User: The target is a DUF3887 domain-containing protein from Gammaproteobacteria.

Target sequence: MKTRLMLLTAAIALSGCNNAMDSMPDPSPGQEKAAQVAYEDLRDGKYDEFLAQLEPKLQAEFQNNEKIMKRFSRSIPQGEYKSKTIMRKSFEENNGKPSEYKVSYEIAYPKNLVQYDVSFDQPNGSTKIRNFNIQVFGE

Starting nanobody, numbered sequentially like the target: QVQLQESGGGLVQAGGSLRLSCAVSGISVSDLTMYWYRQAPGKQRELVAIISILGRKMYADSAKGRFTISRDNTKNTVYLQMDNLKPEDTAVYYCNAGEFFDSYWGQGTQVTVSS

Modelled complex:
């Protein structure tokens, strides 16, 4: 009977609900705030405050290469963005490597598109940023 | 391992059209922001077009109105449709992908526009 075969097909659809990408948690409120504050502090040239949002290793990398930090700061558009949207979330657990929870934001401005990437230790974990990147496109 | 491979370049007369393809393996194009860059001899590499993960598109002024970036998730491929080509469009064209903290590049495809 085709109706009972459709019930078996529904069970296959339940297997599709276990897609890790579809079930990946959003950043915690603390992680979201840390990402937002880091972006704003860097945009505004508040480097000490920006560095305070970072894990010690990443903080030291920026302190040892202040030119890169200042270049990121100058690249961020001034003024209000039109939207900020999570584009991607990923949690990577690799043997022999620390875990990493990665979040990619699209931040849209009238004449620019920003891809803002941050990572943390894990979903609902630390609010210290482990890795950081900003790419700004347009004029 | 993520790999990008461009194709579709060649010689074309001014006013003509070409469609470049960037085939992606090792990751879904739906998880990537995809870029087309070009580099003419003796010049700096310049951005031509971008399509974000969310499908938002932007173009350099030199490409706007003539070039169209698009994505086919079922073929895992990004395209650059180039219309009304000019000799100034002569360059090696590169696709590029941004994934969080990593960047991937293709080997490039030559586009030559004769006057």
């Amino acid at each position: 009977m085709k109706t009972r075969l459709m019930l078996l097909t529904a069970a296959i659809a339940l297997s599709g609900c276990n897609n890790a990408m579809d079930s990946m948690p959003d950043p915690s409120p603390g992680q979201e705030k840390a990402a937002q504050v880091a972006y704003e502090d860097l945009r505004d040239g508040k480097y000490d405050e920006f560095l305070a949002q970072l894990e010690p290793k990443l903080q030291a990398e920026f302190q040892n290469n202040e030119k890169i930090m200042k270049r990121f700061s100058r690249s961020i558009p001034q003024g209000e963005y039109k939207s900020k949207t999570i584009m991607r979330k990923s949690f990577e657990e690799n043997n022999g490597k620390p875990s990493e929870y990665k979040v990619s934001y699209e931040i849209a401005y009238p004449k620019n598109l920003v891809q803002y990437d941050v990572s943390f230790d894990q979903p609902n974990g630390s609010t210290k940023i482990r890795n950081f990147n900003i790419q700004v496109f347009g004029e | 391992q993520v790999q990008l491979q461009e194709s579709g370049g060649g010689l074309v007369q001014a006013g003509g059209s070409l469609r470049l393809s960037c085939a992606v393996s090792g990751i879904s194009v739906s998880d990537l922001t995809m870029y087309w860059y070009r580099q003419a001899p003796g010049k700096q590499r310049e951005l031509v077009a971008i399509i974000s993960i969310l499908g938002r598109k932007m173009y350099a002024d030199s490409a706007k109105g003539r070039f169209t970036i698009s994505r086919d998730n079922t073929k895992n491929t990004v395209y650059l449709q180039m219309d009304n080509l000019k000799p100034e469009d002569t360059a090696v064209y590169y696709c590029n992908a941004g994934e969080f903290f990593d960047s991937y590049w293709g080997q490039g495809t030559q586009v030559t526009v004769s006057s």

Expert: All structures and binding outcomes here are computed predictions, and none has been measured.

User: Would R56T help or hurt the interaction with the target?

Expert: It is predicted to help, and becomes the incumbent. In CDR2, R56 forms a salt bridge with target E106 and lies against target L113. Threonine keeps both neighbors, hydrogen bonding to E106 instead. A short polar side chain may serve here with less flexibility to give up.

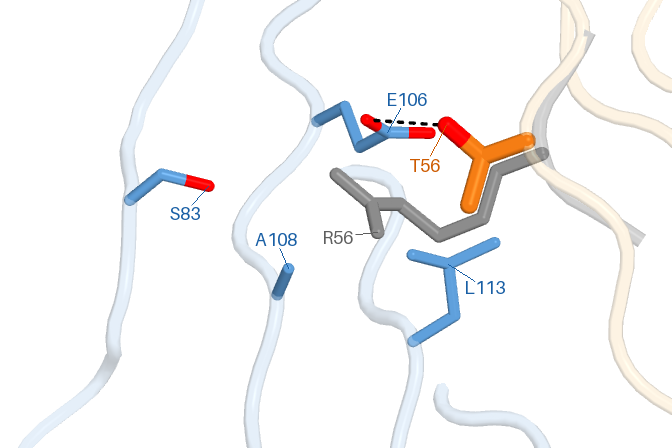
R56T beside target E106 and L113, with the old side chain gray, the new one orange and the target blue. Only one of the repeated predictions is pictured each time, with dashes for its possible hydrogen bonds; the discussion ignores those that don't recur across predictions.

User: What does F101L do to binding?

Expert: It greatly weakens predicted binding. In CDR3, F101 spreads across target K102, D117, V118, S119 and N131 through N133. Leucine keeps only N131 and N133, and the nanobody shifts, its D31 and F100 leaving target R88. This patch seems to need a broad ring.

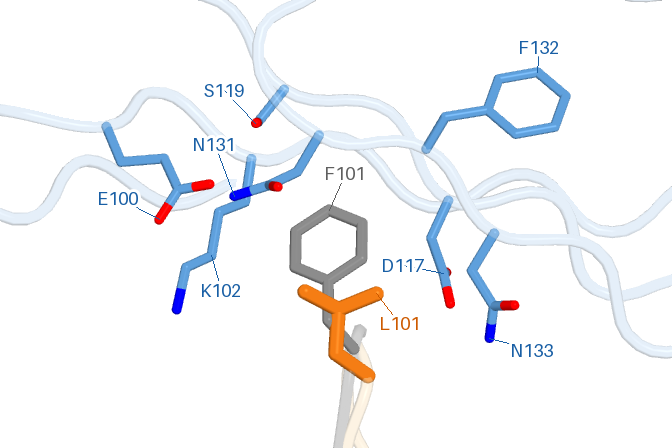
F101L with target K102, D117, N131 and N133.

User: Does T56L reduce binding?

Expert: Yes, sharply, in the predictions. Leucine still touches target L113 but loses target E106. Arginine and threonine can both donate a hydrogen bond to that carboxylate, which probably explains their advantage.

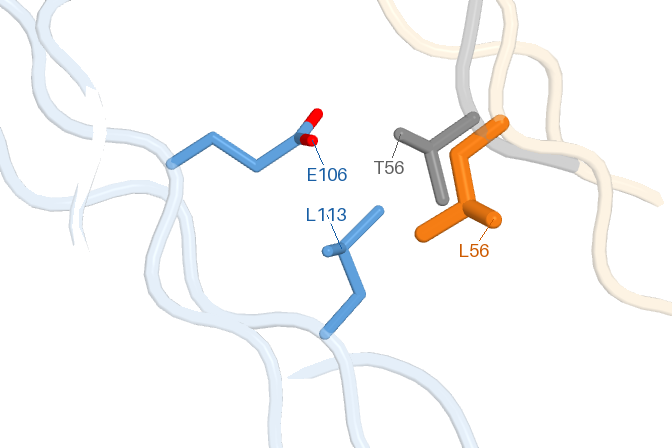
T56L with target E106 and L113.

User: Relative to the incumbent, would L54K be expected to raise or lower binding?

Expert: Lower it, most likely by a lot. L54 in CDR2 rests against target T85, M87 and E106. With lysine, no reliable placement emerges. A charged tip may suit M87 poorly, despite the acidic E106 nearby.

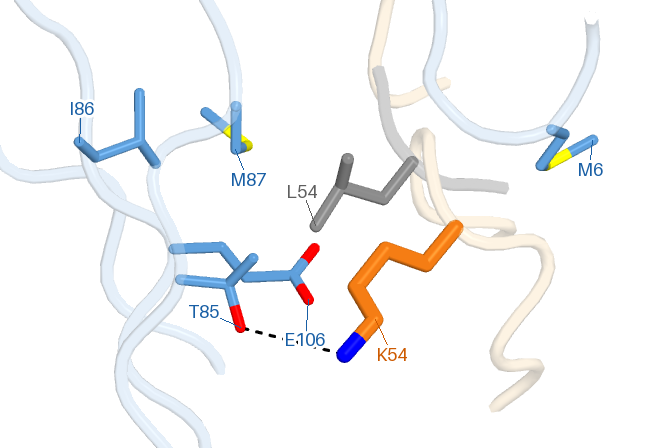
L54K with target T85, M87 and E106.

User: Is T33V with Y35I an upgrade?

Expert: No, more of a predicted sidegrade, so the incumbent stays. These CDR1 mutations remove hydrogen bonds from T33 to target Q115 and from Y35 to target Q135. Valine instead meets target M87 and F137, and isoleucine keeps F137. Those nonpolar contacts, plus new CDR3 backbone hydrogen bonds to target Q115 and D117, may offset the losses.

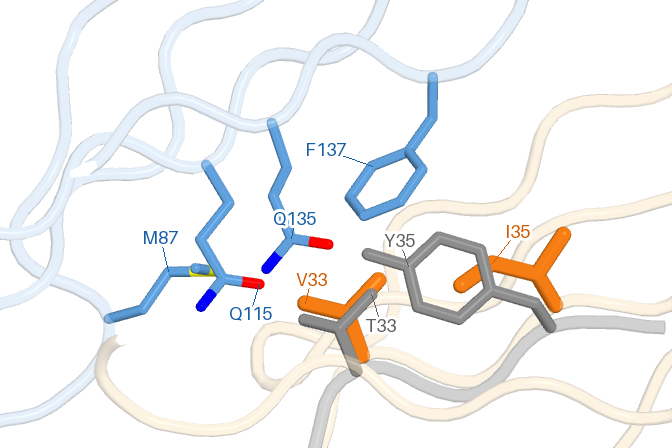
T33V and Y35I with target M87, Q115, Q135 and F137.

User: Would L54W with F101K help or hurt?

Expert: Hurt badly, according to the modelling, which cannot place this variant with confidence. Tryptophan adds bulk where leucine meets target M87, while lysine replaces the CDR3 ring with a flexible, charged chain. Either could be responsible.

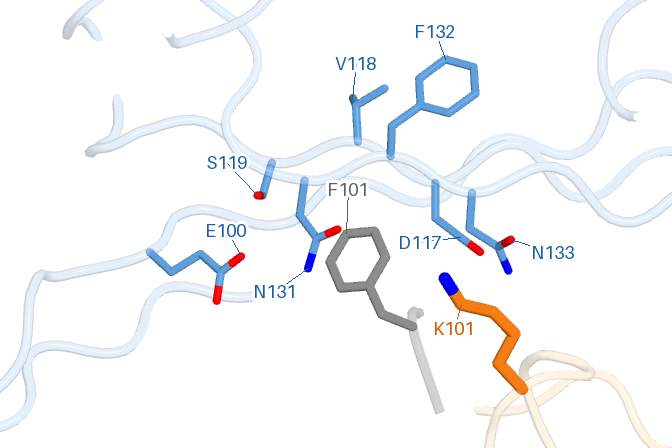
F101K laid onto the earlier design's pose, near target D117, N131 and N133.

User: What does S52L with F100L do to binding?

Expert: Predicted binding falls steeply, and the docking becomes uncertain. Leucine cannot supply the hydrogen bond from CDR2's S52 to target E106. It also offers less surface than CDR3's F100, which covers target R88, S90 and K102 through S104. The two effects cannot be separated.

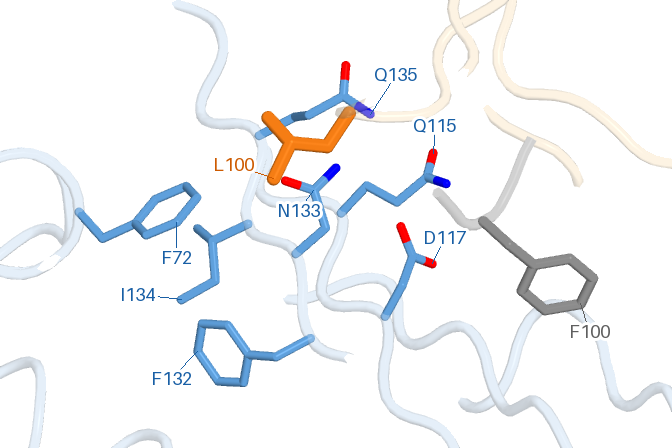
F100L laid onto the earlier design's pose, with target Q115, D117 and N133.

User: Does T33Y with F101V reduce binding?

Expert: Yes, a large reduction is predicted. Tyrosine reaches target M87, L113 and Q115 and hydrogen bonds to target E106. Valine, however, retains only target N131 and N133, and the binder's F100 slides off target R88 and S90. The resemblance to F101L suggests the missing ring matters, though T33Y may contribute.

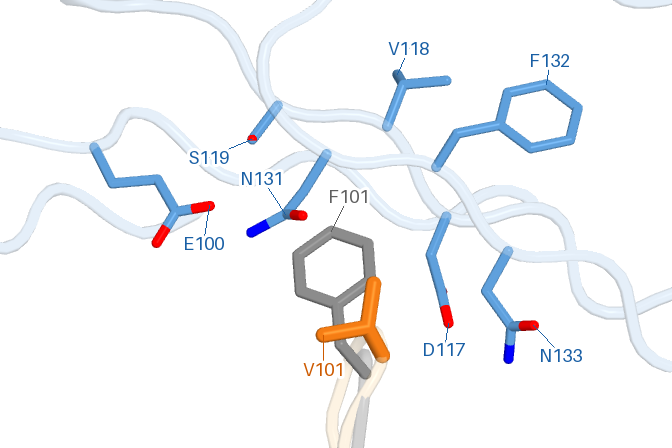
F101V with target D117, N131 and N133.

User: Would G98R be expected to raise or lower binding?

Expert: Raise it, most likely, so it joins R56T in the incumbent. G98 in CDR3 only grazes target Q115. Arginine lies against that residue and takes over the hydrogen bond to target Q135 from the binder's Y35. It plausibly fills space that glycine leaves empty.

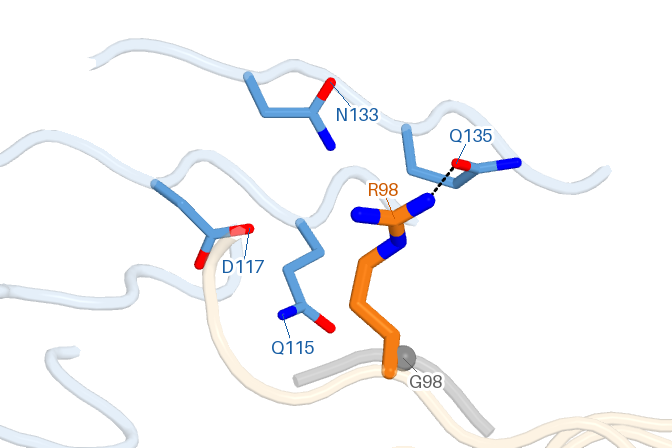
G98R with target Q115 and Q135.

User: Is M58F an upgrade?

Expert: No, a predicted downgrade. M58 in CDR2 touches target N112 and L113. Phenylalanine keeps N112 and adds target K111, F137 and G138, but leaves L113. That loss may outweigh the additions, although the contacts do not settle it.

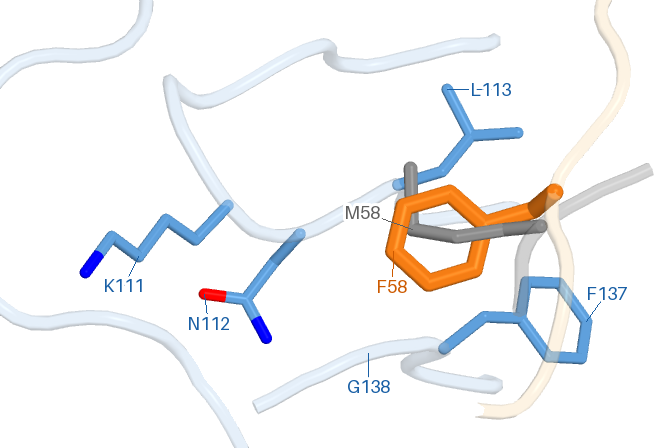
M58F with target K111, N112, L113 and F137.

User: Would R98L help or hurt?

Expert: Neither, really, by prediction, so R98 stays. Leucine loses the hydrogen bond to target Q135 but lies against both it and Q115. Occupying this space appears to count for more than charge or hydrogen bonding.

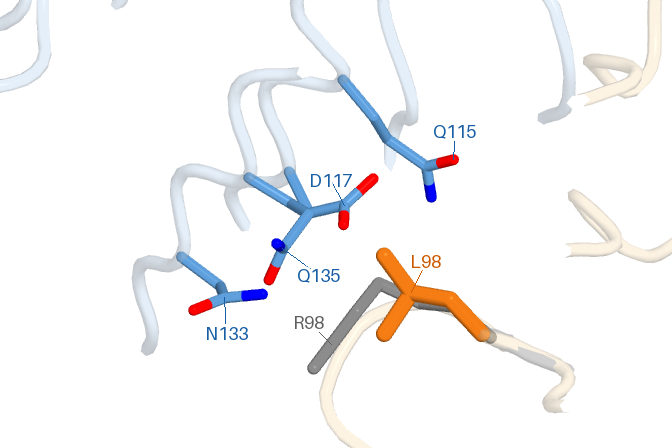
R98L with target Q115 and Q135.

User: What does S28P do to binding?

Expert: Nothing notable; predicted binding holds steady and the incumbent stands. Neither residue at this CDR1 position makes lasting contact with the target, and the loop seems to tolerate proline's rigidity.

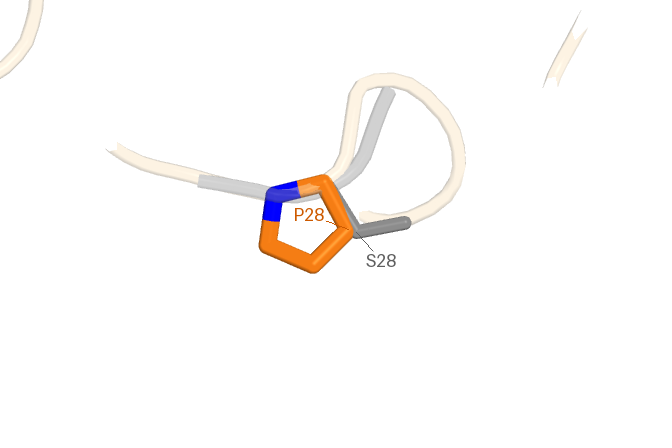
S28P, with no target residue close enough to draw.

User: Does I53L with L54I reduce binding?

Expert: Yes, it reduces computed binding. In CDR2, position 53 still touches target M87, and position 54 still touches target T85, M87 and E106, so the contacts leave the drop unexplained. Moving a side-chain branch at either position could subtly spoil the fit.

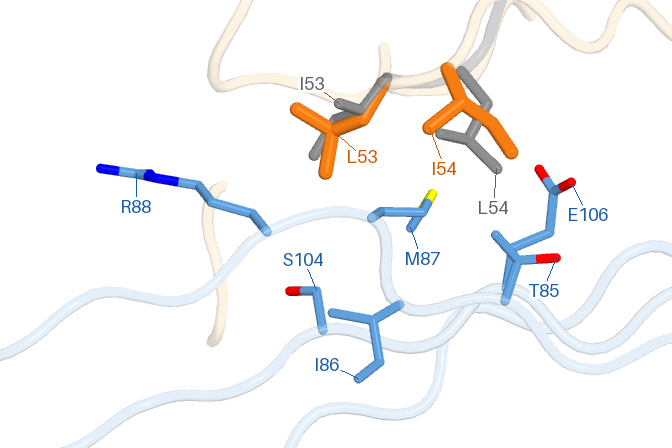
I53L and L54I with target T85, M87 and E106.

User: Would T33N with M58F be expected to raise or lower binding?

Expert: Raise it, most likely, and both enter the incumbent. Asparagine gives up threonine's hydrogen bond to target Q115 but nestles against Q115 and M87, while the binder's Y35 picks up a hydrogen bond to Q115. F58 now reaches target F137 and G138 while keeping N112 and L113. Since M58F alone fares worse, T33N makes the difference in this setting, perhaps by letting the ring settle better. Its effect without F58 is unknown.

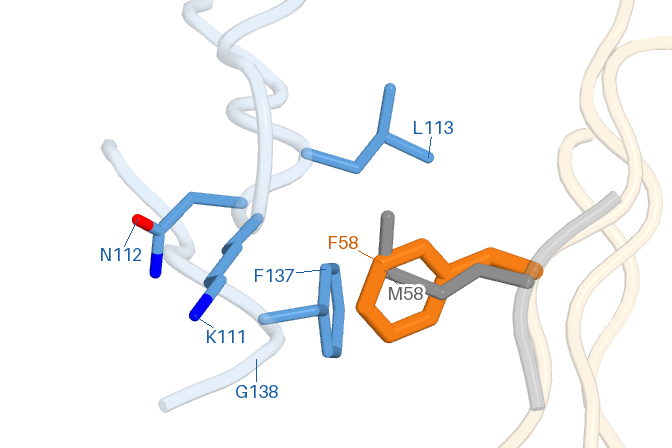
M58F with target N112, L113, F137 and G138.

User: Is S52T with F100G an upgrade?

Expert: No, a severe predicted downgrade, with no trustworthy binding arrangement. Threonine keeps a hydroxyl but adds a methyl group near target E106. Glycine removes the ring spanning target R88 through S90 and K102 through S104. That seems the larger disruption, but neither mutation is tested alone.

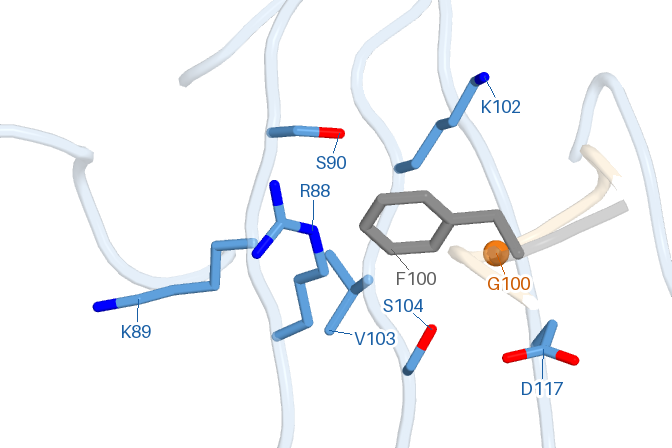
F100G with target R88, S90, K102 and S104.

User: Would F101Y help or hurt?

Expert: It is predicted to hurt. Tyrosine keeps target K102, D117, N131 and N133 but loses V118, S119 and F132. The added hydroxyl may stop the ring from seating fully, so aromatic character alone seems insufficient.

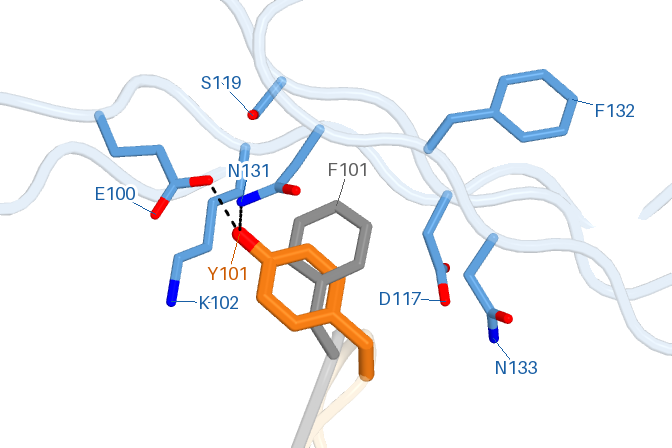
F101Y with target K102, D117, S119 and F132.

User: What does N33L do to binding?

Expert: It weakens predicted binding substantially. Leucine keeps target Q115 but trades M87 for F137. The binder's Y35 switches its hydrogen bond from Q115 to Q135, and framework L47 loses F137. Valine is tolerated here alongside Y35I, so leucine's shape in these surroundings may matter more than its hydrophobicity.

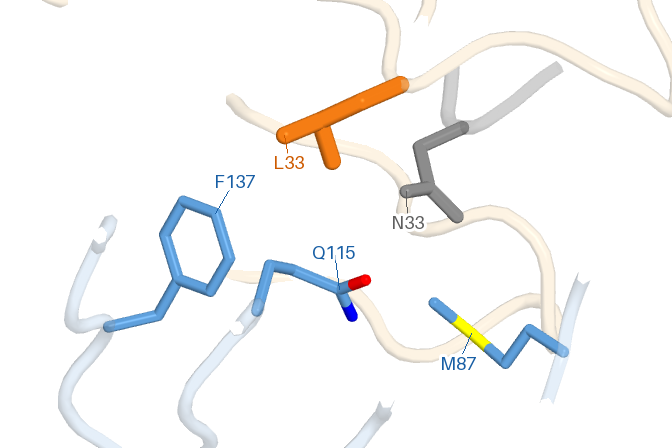
N33L with target M87, Q115 and F137.

User: Does R98K reduce binding?

Expert: No, predicted binding holds, and R98 is retained. Lysine still touches target Q135 but exchanges the hydrogen bond there for a salt bridge with target D117. As with leucine, different chemistry gives a similar result, consistent with a site that mainly needs filling.

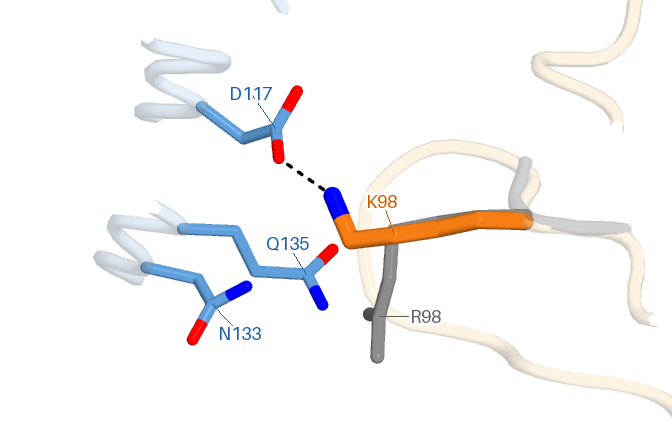
R98K with target D117 and Q135.

User: Which design comes out best?

Expert: The one carrying T33N, R56T, M58F and G98R. It is predicted to bind far better than the starting nanobody, with a confidently modelled interface.

Final sequence: QVQLQESGGGLVQAGGSLRLSCAVSGISVSDLNMYWYRQAPGKQRELVAIISILGTKFYADSAKGRFTISRDNTKNTVYLQMDNLKPEDTAVYYCNAREFFDSYWGQGTQVTVSS

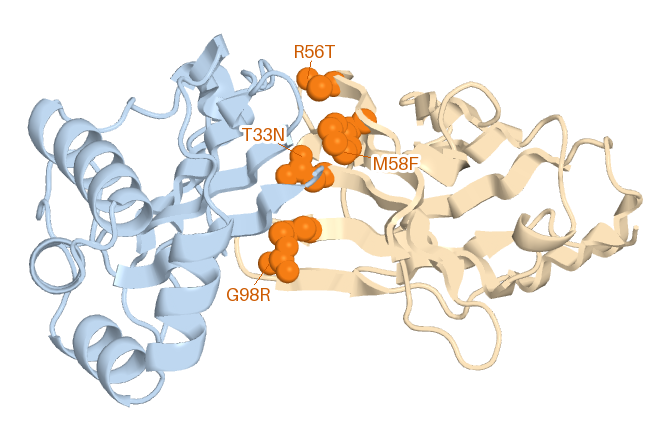
The final complex, with the target pale blue, the binder pale orange and side chains that differ from the start as orange spheres.

User: What does this target want from a binder?

Expert: The predictions favor broad CDR3 rings lying across the target's strands: F100 over R88 through S90 and K102 through S104, and F101 over D117 through S119 and N131 through N133. Position 101 prefers phenylalanine even to tyrosine. The evidence for F100 comes only from paired mutations. Beside them, the binder's E99 pairs with target R88, and position 98 does better with a sizable side chain near target Q135, charged or not.

In CDR2, the predictions favor small hydrogen-bond donors, S52 and T56, facing target E106, with nonpolar I53 and L54 against target M87. Target F137 is covered by the binder's Y35, L47, I50 and F58, with F58 paying off only alongside N33, which sits by target M87 and Q115.

They argue against shrinking the CDR3 rings, placing lysine at 54, or putting leucine at 33 or 56. An added contact or salt bridge does not by itself mean better predicted binding.